# Redesigning a nanobody against a bacterial Smr domain

Our target was a bacterial Smr domain-containing protein, represented by a sequence that may be just one domain of it. The binder was a nanobody, a single antibody domain whose three variable loops are called CDR1, CDR2 and CDR3.

Target sequence: MKPNIISIDLHIEKIAKGYRSFAPADSLIYQLELFERTLQSNRFNKGKKIDFVHGSGKGTLRTELIKMLQQKFPGFIYEDAPFATYGYQGALRVTIR

Starting nanobody: QVQLVESGGGSVQAGGSLRLSCAASGSTFKHNSGGWYRQAPGKQRELVAAITSSGFTFYADFVKGRFTISRDNAKNTVYLQMNSLKPEDTAVYYCKAFRFDFGGNRPAYYYWGQGTQVTVSS

Co-folded model of the target and the binder:
């Protein structure tokens, strides 16, 4: 069986009940909280890879995800997830270390 | 019932500094995100800065390093340190607390403070 890489879609409509009432800034805050909670809950699963789908819009979410990784999870490895699966810079692959 | 009380606003000359405080009832900020928004006359309310439950910070582009959001969970308070103030920073500043239900059935919702006026004269 090939390694199972978990894919988590961070689009606000996939993760938040009541998302239609969110201003864009509120959506970003929710997405960052969920991203951090997900990484914290997996912090002991060394070597695990998780693909976080963030989309290819302005890149605001991607930028903040990377900033959080650099500031709060400096040992974790991150890269853009495969283009063939997610398109150009459509998802961020994080390796728990 | 959550109540948010802003303080620290006032009048200052351009280039000056102000420190806003937002005290919340109970333990609202200890487990939740907080933020500062502002609204100038005739404009829409806009995000200034946000801080996650764990302390990760996010700023609007217009801040350009001039403002710093912080939290003190023991005092259940969120702060906004505003330096190098400009006349265009003149607005009512509102504190916001977010109550998100990750993995639960409840919709996300939030609370607003009453606002505190910041006036920056040239």
């Amino acid at each position: 069986m090939k390694p199972n890489i978990i894919s988590i879609d961070l689009h606000i409509e996939k993760i938040a009940k009541g998302y239609r009432s969110f201003a864009p800034a509120d959506s970003l805050i929710y997405q960052l909280e969920l991203f951090e909670r997900t990484l914290q809950s997996n912090r002991f699963n060394k070597g695990k890879k998780i693909d976080f789908v963030h989309g290819s819009g302005k890149g605001t979410l991607r930028t903040e995800l990377i900033k959080m990784l650099q500031q709060k999870f400096p040992g974790f490895i991150y890269e853009d997830a495969p283009f063939a699966t997610y398109g150009y810079q459509g998802a961020l692959r994080v390796t728990i270390r | 019932q959550v109540q948010l009380v802003e303080s620290g606003g006032g009048s200052v000359q351009a280039g000056g500094s102000l420190r806003l405080s937002c005290a919340a009832s109970g333990s609202t900020f200890k487990h939740n995100s907080g933020g500062w928004y502002r609204q100038a006359p005739g404009k829409q309310r806009e995000l200034v800065a946000a801080i996650t439950s764990s302390g990760f910070t996010f700023y609007a582009d217009f801040v350009k390093g001039r403002f710093t959001i912080s939290r003190d969970n023991a005092k259940n308070t969120v702060y906004l340190q505003m330096n190098s103030l400009k006349p265009e920073d003149t607005a009512v500043y509102y504190c916001k607390a977010f109550r998100f239900d990750f993995g639960g059935n409840r919709p996300a919702y939030y609370y607003w403070g009453q606002g505190t006026q910041v006036t920056v004269s040239s």

The site was mostly helical. One stretch of the target, from Ala25 to Arg37, mixed hydrophobic residues such as Ile29, Tyr30 and Leu32 with the acidic Asp26, Glu33 and Glu36. A second ran from Glu64 to Lys72, while Lys17 and Phe22 lay in loops. Numbering here is sequential along each chain and follows no antibody scheme.

All the structures and binding effects we will look at were model predictions, and experiments might tell a different story. Each variant was built on the current lead, at first the starting nanobody, and compared with it.

## 1. S33E

With S33E in CDR1, the model judged the nanobody less likely to bind. Its Ser33 had made a hydrogen bond to the target's Glu33. The new glutamate rested against target Ile29 and Glu33, but lost that bond and brought two negative charges close together. Repulsion was a plausible cause, and the replacement was dropped.

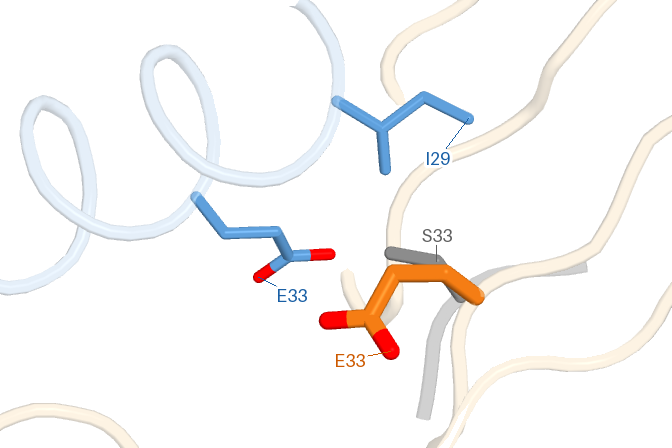
S33E is shown with the old side chain in gray, the new one in orange, and target Ile29 and Glu33 in blue. Throughout, dashed lines are the polar contacts of just the one model drawn; the text follows the consensus of the predictions, so the two can differ.

## 2. S54E

The CDR2 replacement S54E left the predicted likelihood of binding about the same. Ser54 had hydrogen-bonded to target Glu36 and Lys72, whereas glutamate only lay against Glu36 and kept the backbone bond to Lys72. Elsewhere, binder Thr52 gained a hydrogen bond to Glu36, and the backbone of binder His31 gained one to target Arg37. Gains and losses may have cancelled, and the current lead stayed.

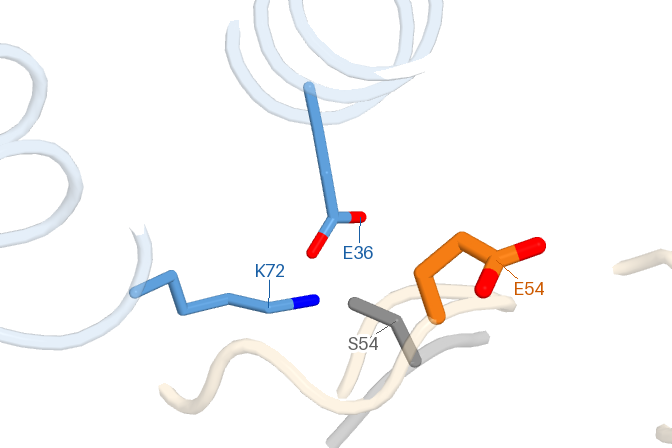
S54E is shown with target Glu36 and Lys72.

## 3. N105Q

N105Q, in CDR3, made the nanobody neither more nor less likely to bind, by the model. Asparagine and the longer glutamine both just grazed target Lys17. Exchanging one amide for another at the edge of the interface apparently mattered little, and it was not kept.

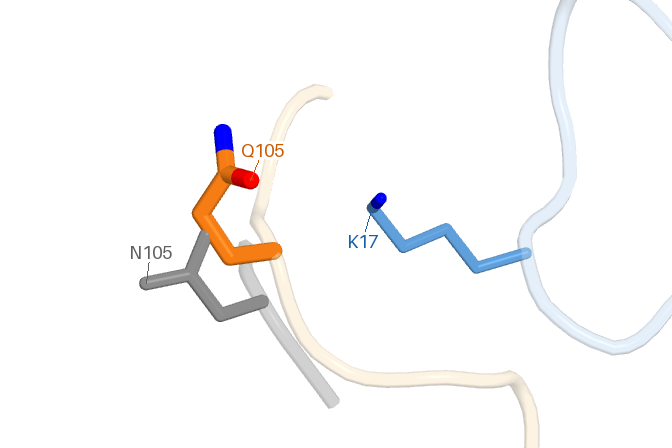
N105Q appears beside target Lys17.

## 4. S53W

The variant carrying S53W was predicted to be less likely to bind. In CDR2, Ser53 had engaged target Glu33 through both its backbone and its hydroxyl. Tryptophan lay against Glu33 and Arg37 but made neither hydrogen bond. A bulky ring seemed a poor substitute for a small donor on this charged patch, so serine stayed.

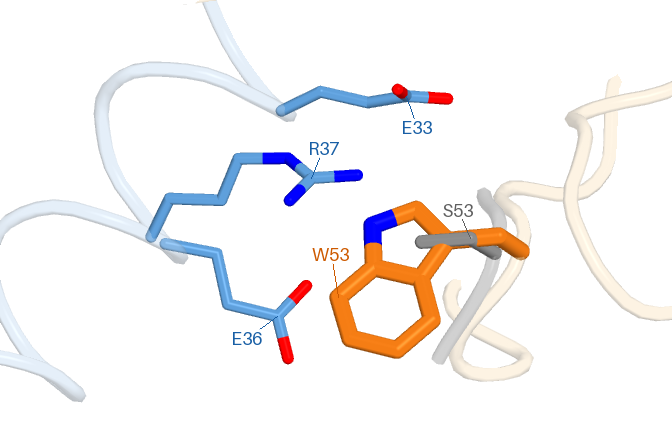
S53W is drawn with target Glu33, Glu36 and Arg37.

## 5. T52S

T52S made binding far less likely, by the model, and was discarded. The replacement removed only a methyl group from CDR2, and serine still touched target Glu33 as threonine had. The neighbors changed more: binder Ser53 lost its backbone bond to Glu33, and binder Phe56 shifted from target Lys67 to Lys72. The branched threonine may have helped hold the loop in position, although its own contacts did not explain so large an effect.

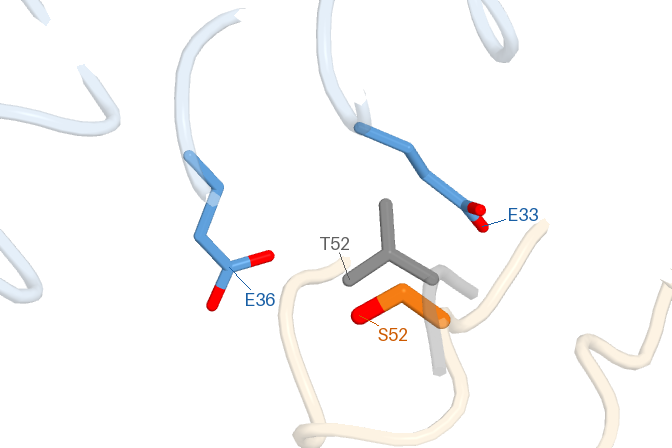
T52S is shown with target Glu33 and Glu36.

## 6. S33N + T52I + F100Y

The model rated S33N + T52I + F100Y less likely to bind. Binder Asn33 preserved the hydrogen bond to target Glu33, and Ile52 added contact with target Leu32. In CDR3, Tyr100 kept phenylalanine's contacts with target Phe22, Ile29 and Tyr30 and bonded to the backbone of Asp26.

However, binder Ser53 lost its bonds to Glu33, and binder Ser54 lost its side-chain bond to target Lys72. Those losses may have outweighed the gains, but no single replacement could be blamed, and none was kept.

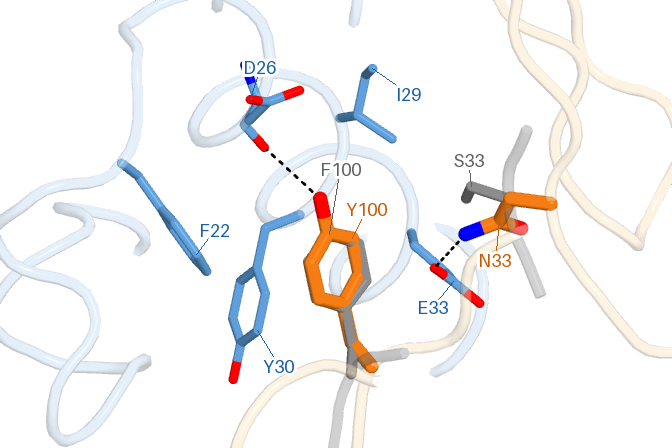
F100Y and S33N are shown with target Phe22, Asp26, Ile29, Tyr30 and Glu33.

## 7. F100Y

On its own, F100Y also lowered the predicted likelihood of binding. Phe100 had touched target Phe22, Ile29 and Tyr30, while this time tyrosine sat against Tyr30 and Glu33, with no bond to Asp26. The added hydroxyl may have been awkward to accommodate on a largely hydrophobic patch. The current lead was unchanged.

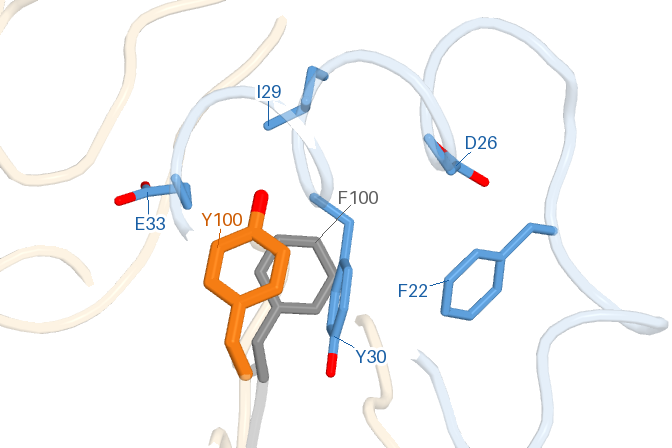
F100Y appears with target Phe22, Asp26, Ile29, Tyr30 and Glu33.

## 8. F56M + F98L + F102V

With F56M + F98L + F102V, the nanobody became far less likely to bind, by the model. In CDR2, Phe56 had spanned target Leu32, Lys67 and Met68, whereas methionine reached Met68 and Lys72. In CDR3, Leu98 traded target Asp26 and Ile29 for Phe22 and Tyr30. Val102 only brushed target Arg37, where phenylalanine had covered Tyr30, Glu33, Leu34 and Arg37.

Losing these broad rings probably spoiled the fit against the helices, though their individual shares could not be separated. The set was rejected.

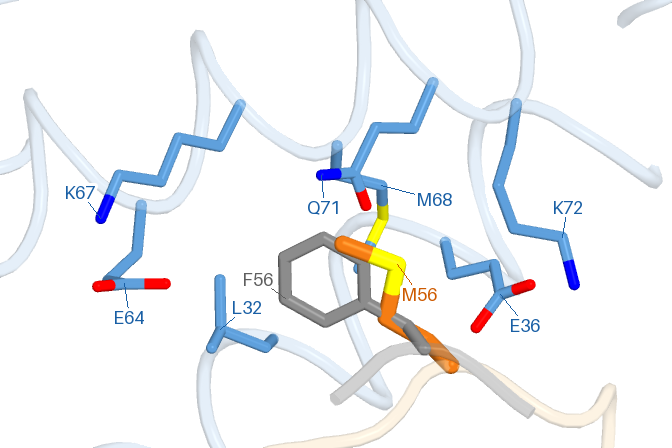
F56M is shown with target residues including Leu32, Lys67, Met68 and Lys72.

## 9. G55Y

Binding was predicted to be less likely after G55Y, in CDR2. Both glycine and tyrosine made only glancing contact with target Lys72, so the contacts offered no explanation. A large side chain may have suited the loop's shape poorly, and glycine remained.

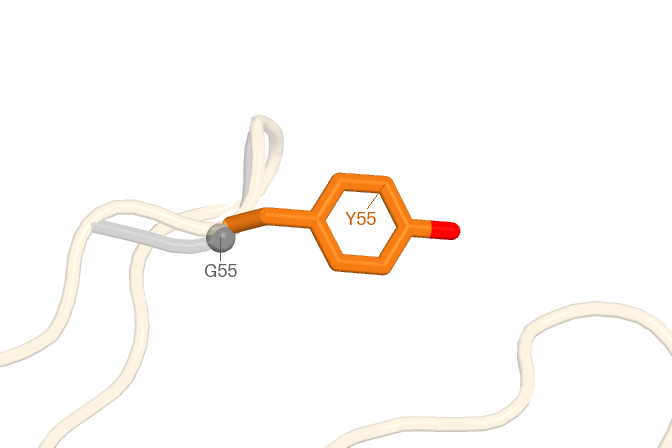
G55Y is shown alone, with no target residue near enough to be drawn.

## 10. T52V + G55S + F58I

T52V + G55S + F58I, all in CDR2, was about as likely to bind as the current lead, by the model. Val52, branched like threonine, kept contact with target Glu33 and added Ile29 and Leu32. Ser55 still only skimmed target Lys72, and Ile58 retained target Leu28 while exchanging Glu64 for Leu32.

Binder Ser53 lost its bonds to Glu33, and binder Ser54 its backbone bond to Lys72. Added hydrophobic contact may have compensated, but the set brought no advantage and was not adopted.

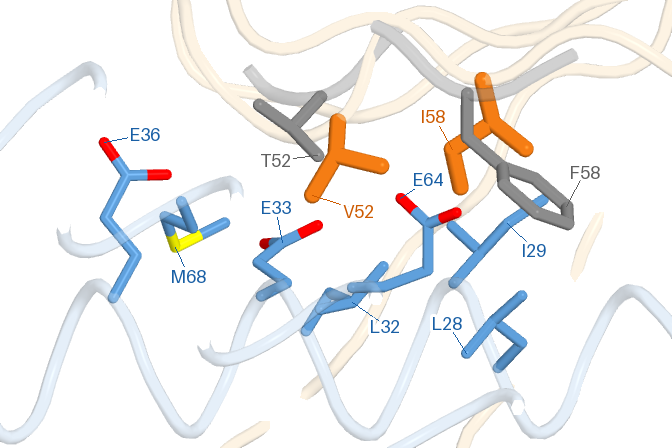
F58I and T52V are drawn with target residues including Leu28, Ile29, Leu32, Glu33 and Glu64.

## 11. F56L + F58L + K96I

The model found F56L + F58L + K96I far less likely to bind. Leu56 held on to target Leu32 and Met68 but lost Lys67, while Leu58 added target Ile29 and Leu32 to its existing partners. At the base of CDR3, Lys96 had formed a salt bridge with target Asp26, and isoleucine found no lasting contact.

Binder Tyr110 gained a hydrogen bond to Asp26, which evidently did not make up the difference. The missing ring at 56 and the missing charge at 96 were both possible causes, and the set was dropped.

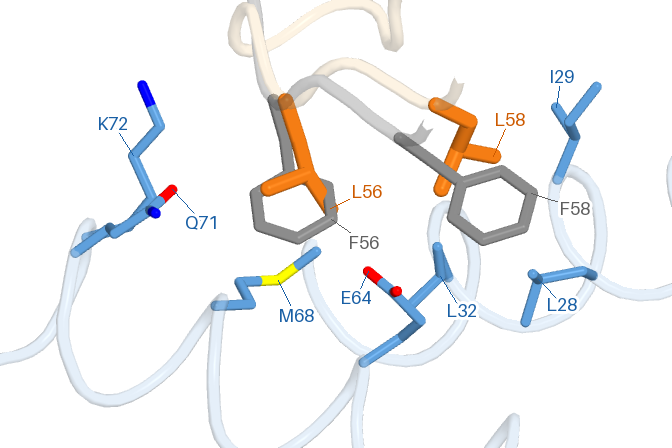
F56L and F58L appear with target residues including Leu28, Ile29, Leu32, Glu64 and Met68.

## 12. F100V

F100V produced no clear change in the predicted likelihood of binding and was not retained. Valine touched target Tyr30 and Glu33, giving up Phe22 and Ile29. Binder Phe98 and Ser33, respectively, picked up those partners, while framework Tyr37 lost its bond to target Asp26.

Tyrosine alone at this position had touched the same residues as valine yet fared worse, so these contacts could not explain the difference. Position 100 seemed to tolerate a smaller hydrophobic group better than an added hydroxyl.

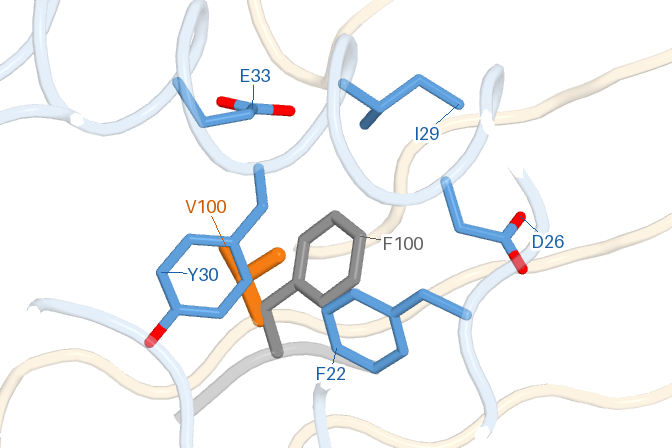
F100V is shown with target Phe22, Asp26, Ile29, Tyr30 and Glu33.

## 13. S54G

S54G made the nanobody more likely to bind, by the model, and this variant became the current lead. Serine's hydroxyl was gone, but glycine bonded to both target Glu36 and Lys72 through its backbone. Binder Thr52 swapped its contact with target Glu33 for a hydrogen bond to Glu36, and the backbone of binder His31 bonded to target Arg37.

Those neighboring bonds had also appeared with S54E, without a predicted benefit. What distinguished glycine was its backbone bond to Glu36, which suggested that removing the side chain let the loop settle against the target.

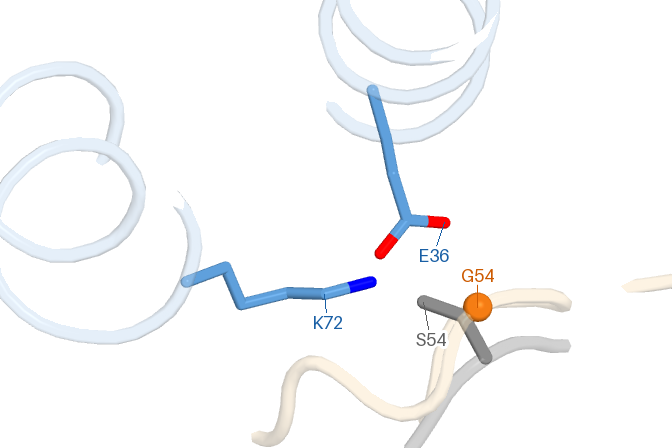
S54G is drawn with target Glu36 and Lys72.

## 14. Y110Q

After Y110Q, in CDR3, the model considered binding about equally likely. Tyrosine had rested on target Phe22 and Asp26, while glutamine only brushed those residues and Ser21. The aromatic ring therefore seemed dispensable here, but the current lead stayed as it was.

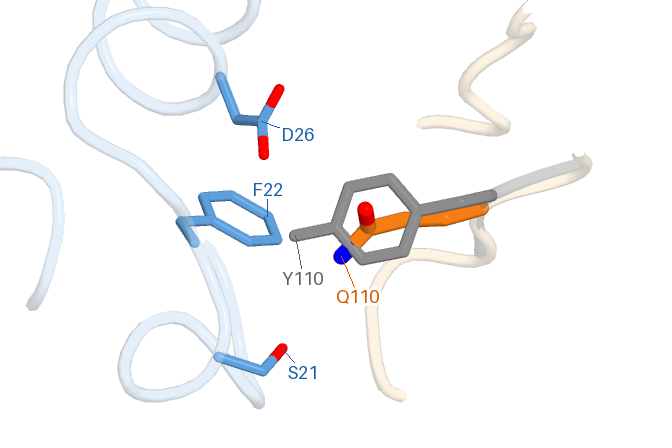
Y110Q appears with target Ser21, Phe22 and Asp26.

## 15. S33A + F98Y + Y110M

The combination S33A + F98Y + Y110M was predicted to be more likely to bind, and all three replacements entered the current lead. Binder Ala33 gave up serine's hydrogen bond to target Glu33 and made only light contact. Tyr98 kept the ring against target Asp26 and Ile29 and added a hydrogen bond to Asp26. Met110 preserved tyrosine's contacts with target Phe22 and Asp26.

Offering a hydroxyl to a carboxylate while keeping the ring was an appealing explanation. Still, none of these replacements was tested alone, so the credit belonged to the set.

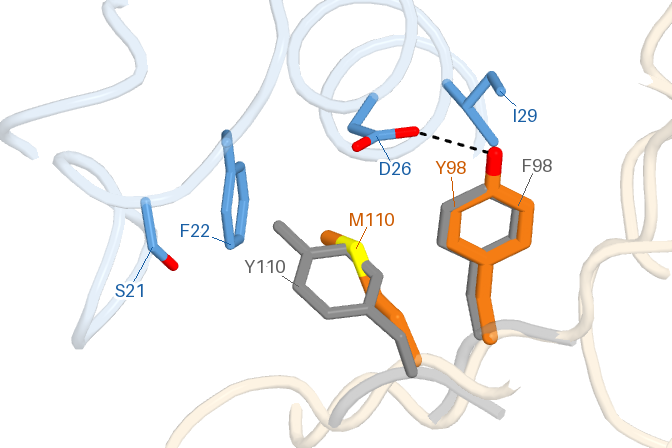
F98Y and Y110M are shown with target Ser21, Phe22, Asp26 and Ile29.

## 16. R99I + G104S + N105G

R99I + G104S + N105G left the nanobody roughly as likely to bind, by the model. CDR3 positions 99 and 104 had no persistent target contact before or after. Gly105 lost the backbone bond that Asn105 made to target Lys17 in the current lead, while binder Ala108 gained contact with target Tyr30. This part of the loop appeared permissive, and the set was not carried forward.

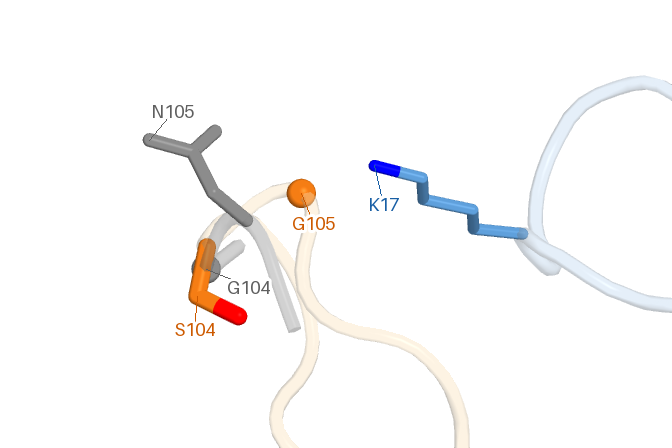
N105G and G104S are shown near target Lys17.

## 17. S53R + T57P + M110A

The predicted likelihood of binding fell with S53R + T57P + M110A. Arg53 kept the backbone bond to target Glu33 but lost the side-chain bond and, despite its positive charge, formed no salt bridge. Pro57 grazed target Gln71 where threonine had grazed Lys67. Ala110 lost methionine's contacts with target Phe22 and Asp26. Any of these changes could have contributed, and none was kept.

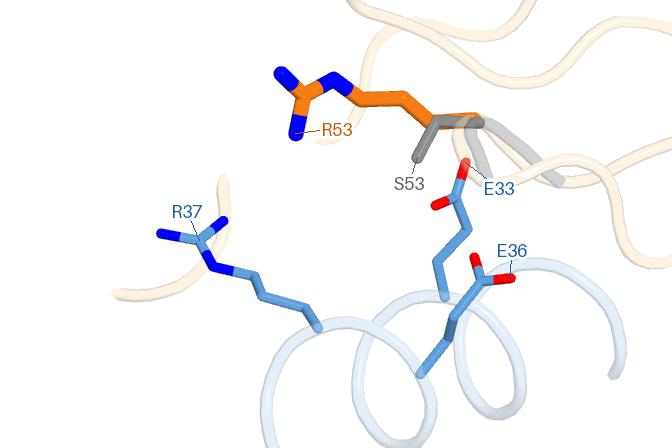
S53R is drawn with target Glu33, Glu36 and Arg37.

## 18. P107D

By the model, P107D made no appreciable difference to the likelihood of binding. In CDR3, proline had scarcely touched target Lys17, whereas aspartate formed a salt bridge with it. Binder Arg106 also bonded to the backbone of target Lys14. Charge pairs at an interface's edge compete with water, which may be why this one added little. Proline stayed.

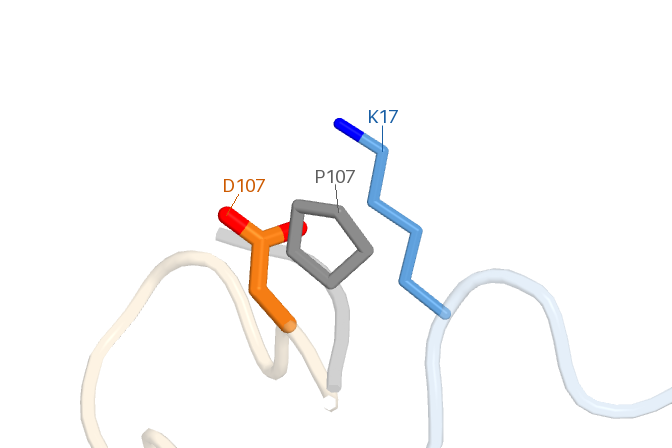
P107D appears beside target Lys17.

## 19. F56L

F56L alone made the nanobody far less likely to bind, by the model, and was rejected. Leucine retained target Leu32 and Met68 but lost Lys67. Binder Gly54 also lost its backbone bond to target Glu36, and binder Phe58 shifted from target Glu64 toward Ile29 and Leu32.

The broad ring probably bridged the two helical stretches and steadied CDR2 in a way leucine could not. This also suggested that F56L could account for much of the decline in variant 11.

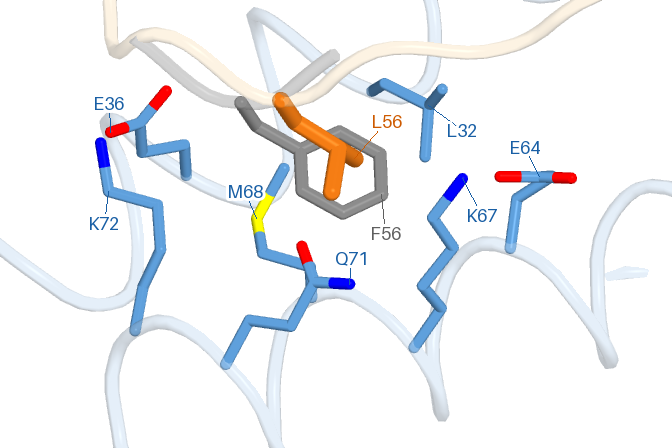
F56L is shown with target residues including Leu32, Glu36, Lys67 and Met68.

## What the predictions favored

The best design overall came from variant 15 and carried S33A + S54G + F98Y + Y110M. It was predicted to be more likely to bind than the starting nanobody, and the model was confident about its interface.

Final nanobody: QVQLVESGGGSVQAGGSLRLSCAASGSTFKHNAGGWYRQAPGKQRELVAAITSGGFTFYADFVKGRFTISRDNAKNTVYLQMNSLKPEDTAVYYCKAYRFDFGGNRPAYMYWGQGTQVTVSS

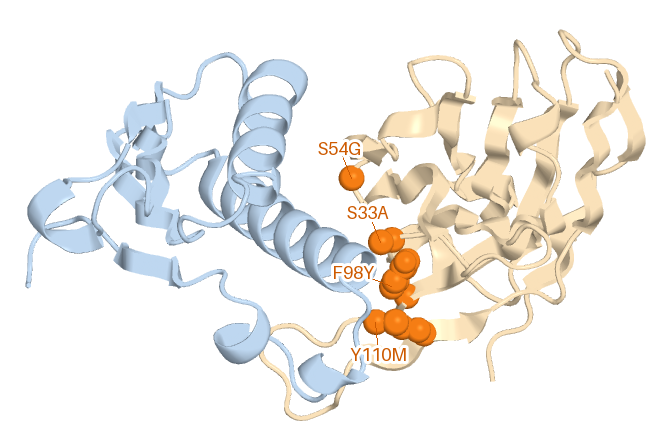
The whole final complex is shown with the target in pale blue, the binder in pale orange, and the side chains that differ from the start as orange spheres.

The clearest preferences lay in CDR2. The predictions favored phenylalanine at binder position 56, across target Leu32, Lys67 and Met68, and every variant with a large decline had lost its contact with Lys67. They also favored a branched residue at 52, preferably threonine, a small serine at 53 facing target Glu33, and glycine at 54, with its backbone bonded to target Glu36 and Lys72.

In CDR3, the favored design met target Asp26 with the positive Lys96 and the hydroxyl of Tyr98, supported by framework Tyr37. It covered the surface around target Ile29, Tyr30 and Leu34 with Tyr98, Phe100 and Phe102, although valine was tolerated at 100. Positions 96, 98 and 102 were changed only in combinations, so their individual requirements were less certain. Replacements at 105 and 107, near target Lys17, made little predicted difference.

The predictions argued against a negative charge at binder position 33, serine at 52, bulky side chains at 53 or 55, leucine at 56 and tyrosine at 100. Overall, they favored a binder that laid aromatic rings across the helices, offered hydrogen-bond donors to the acidic residues, and kept the middle of CDR2 small enough for its backbone to reach the target.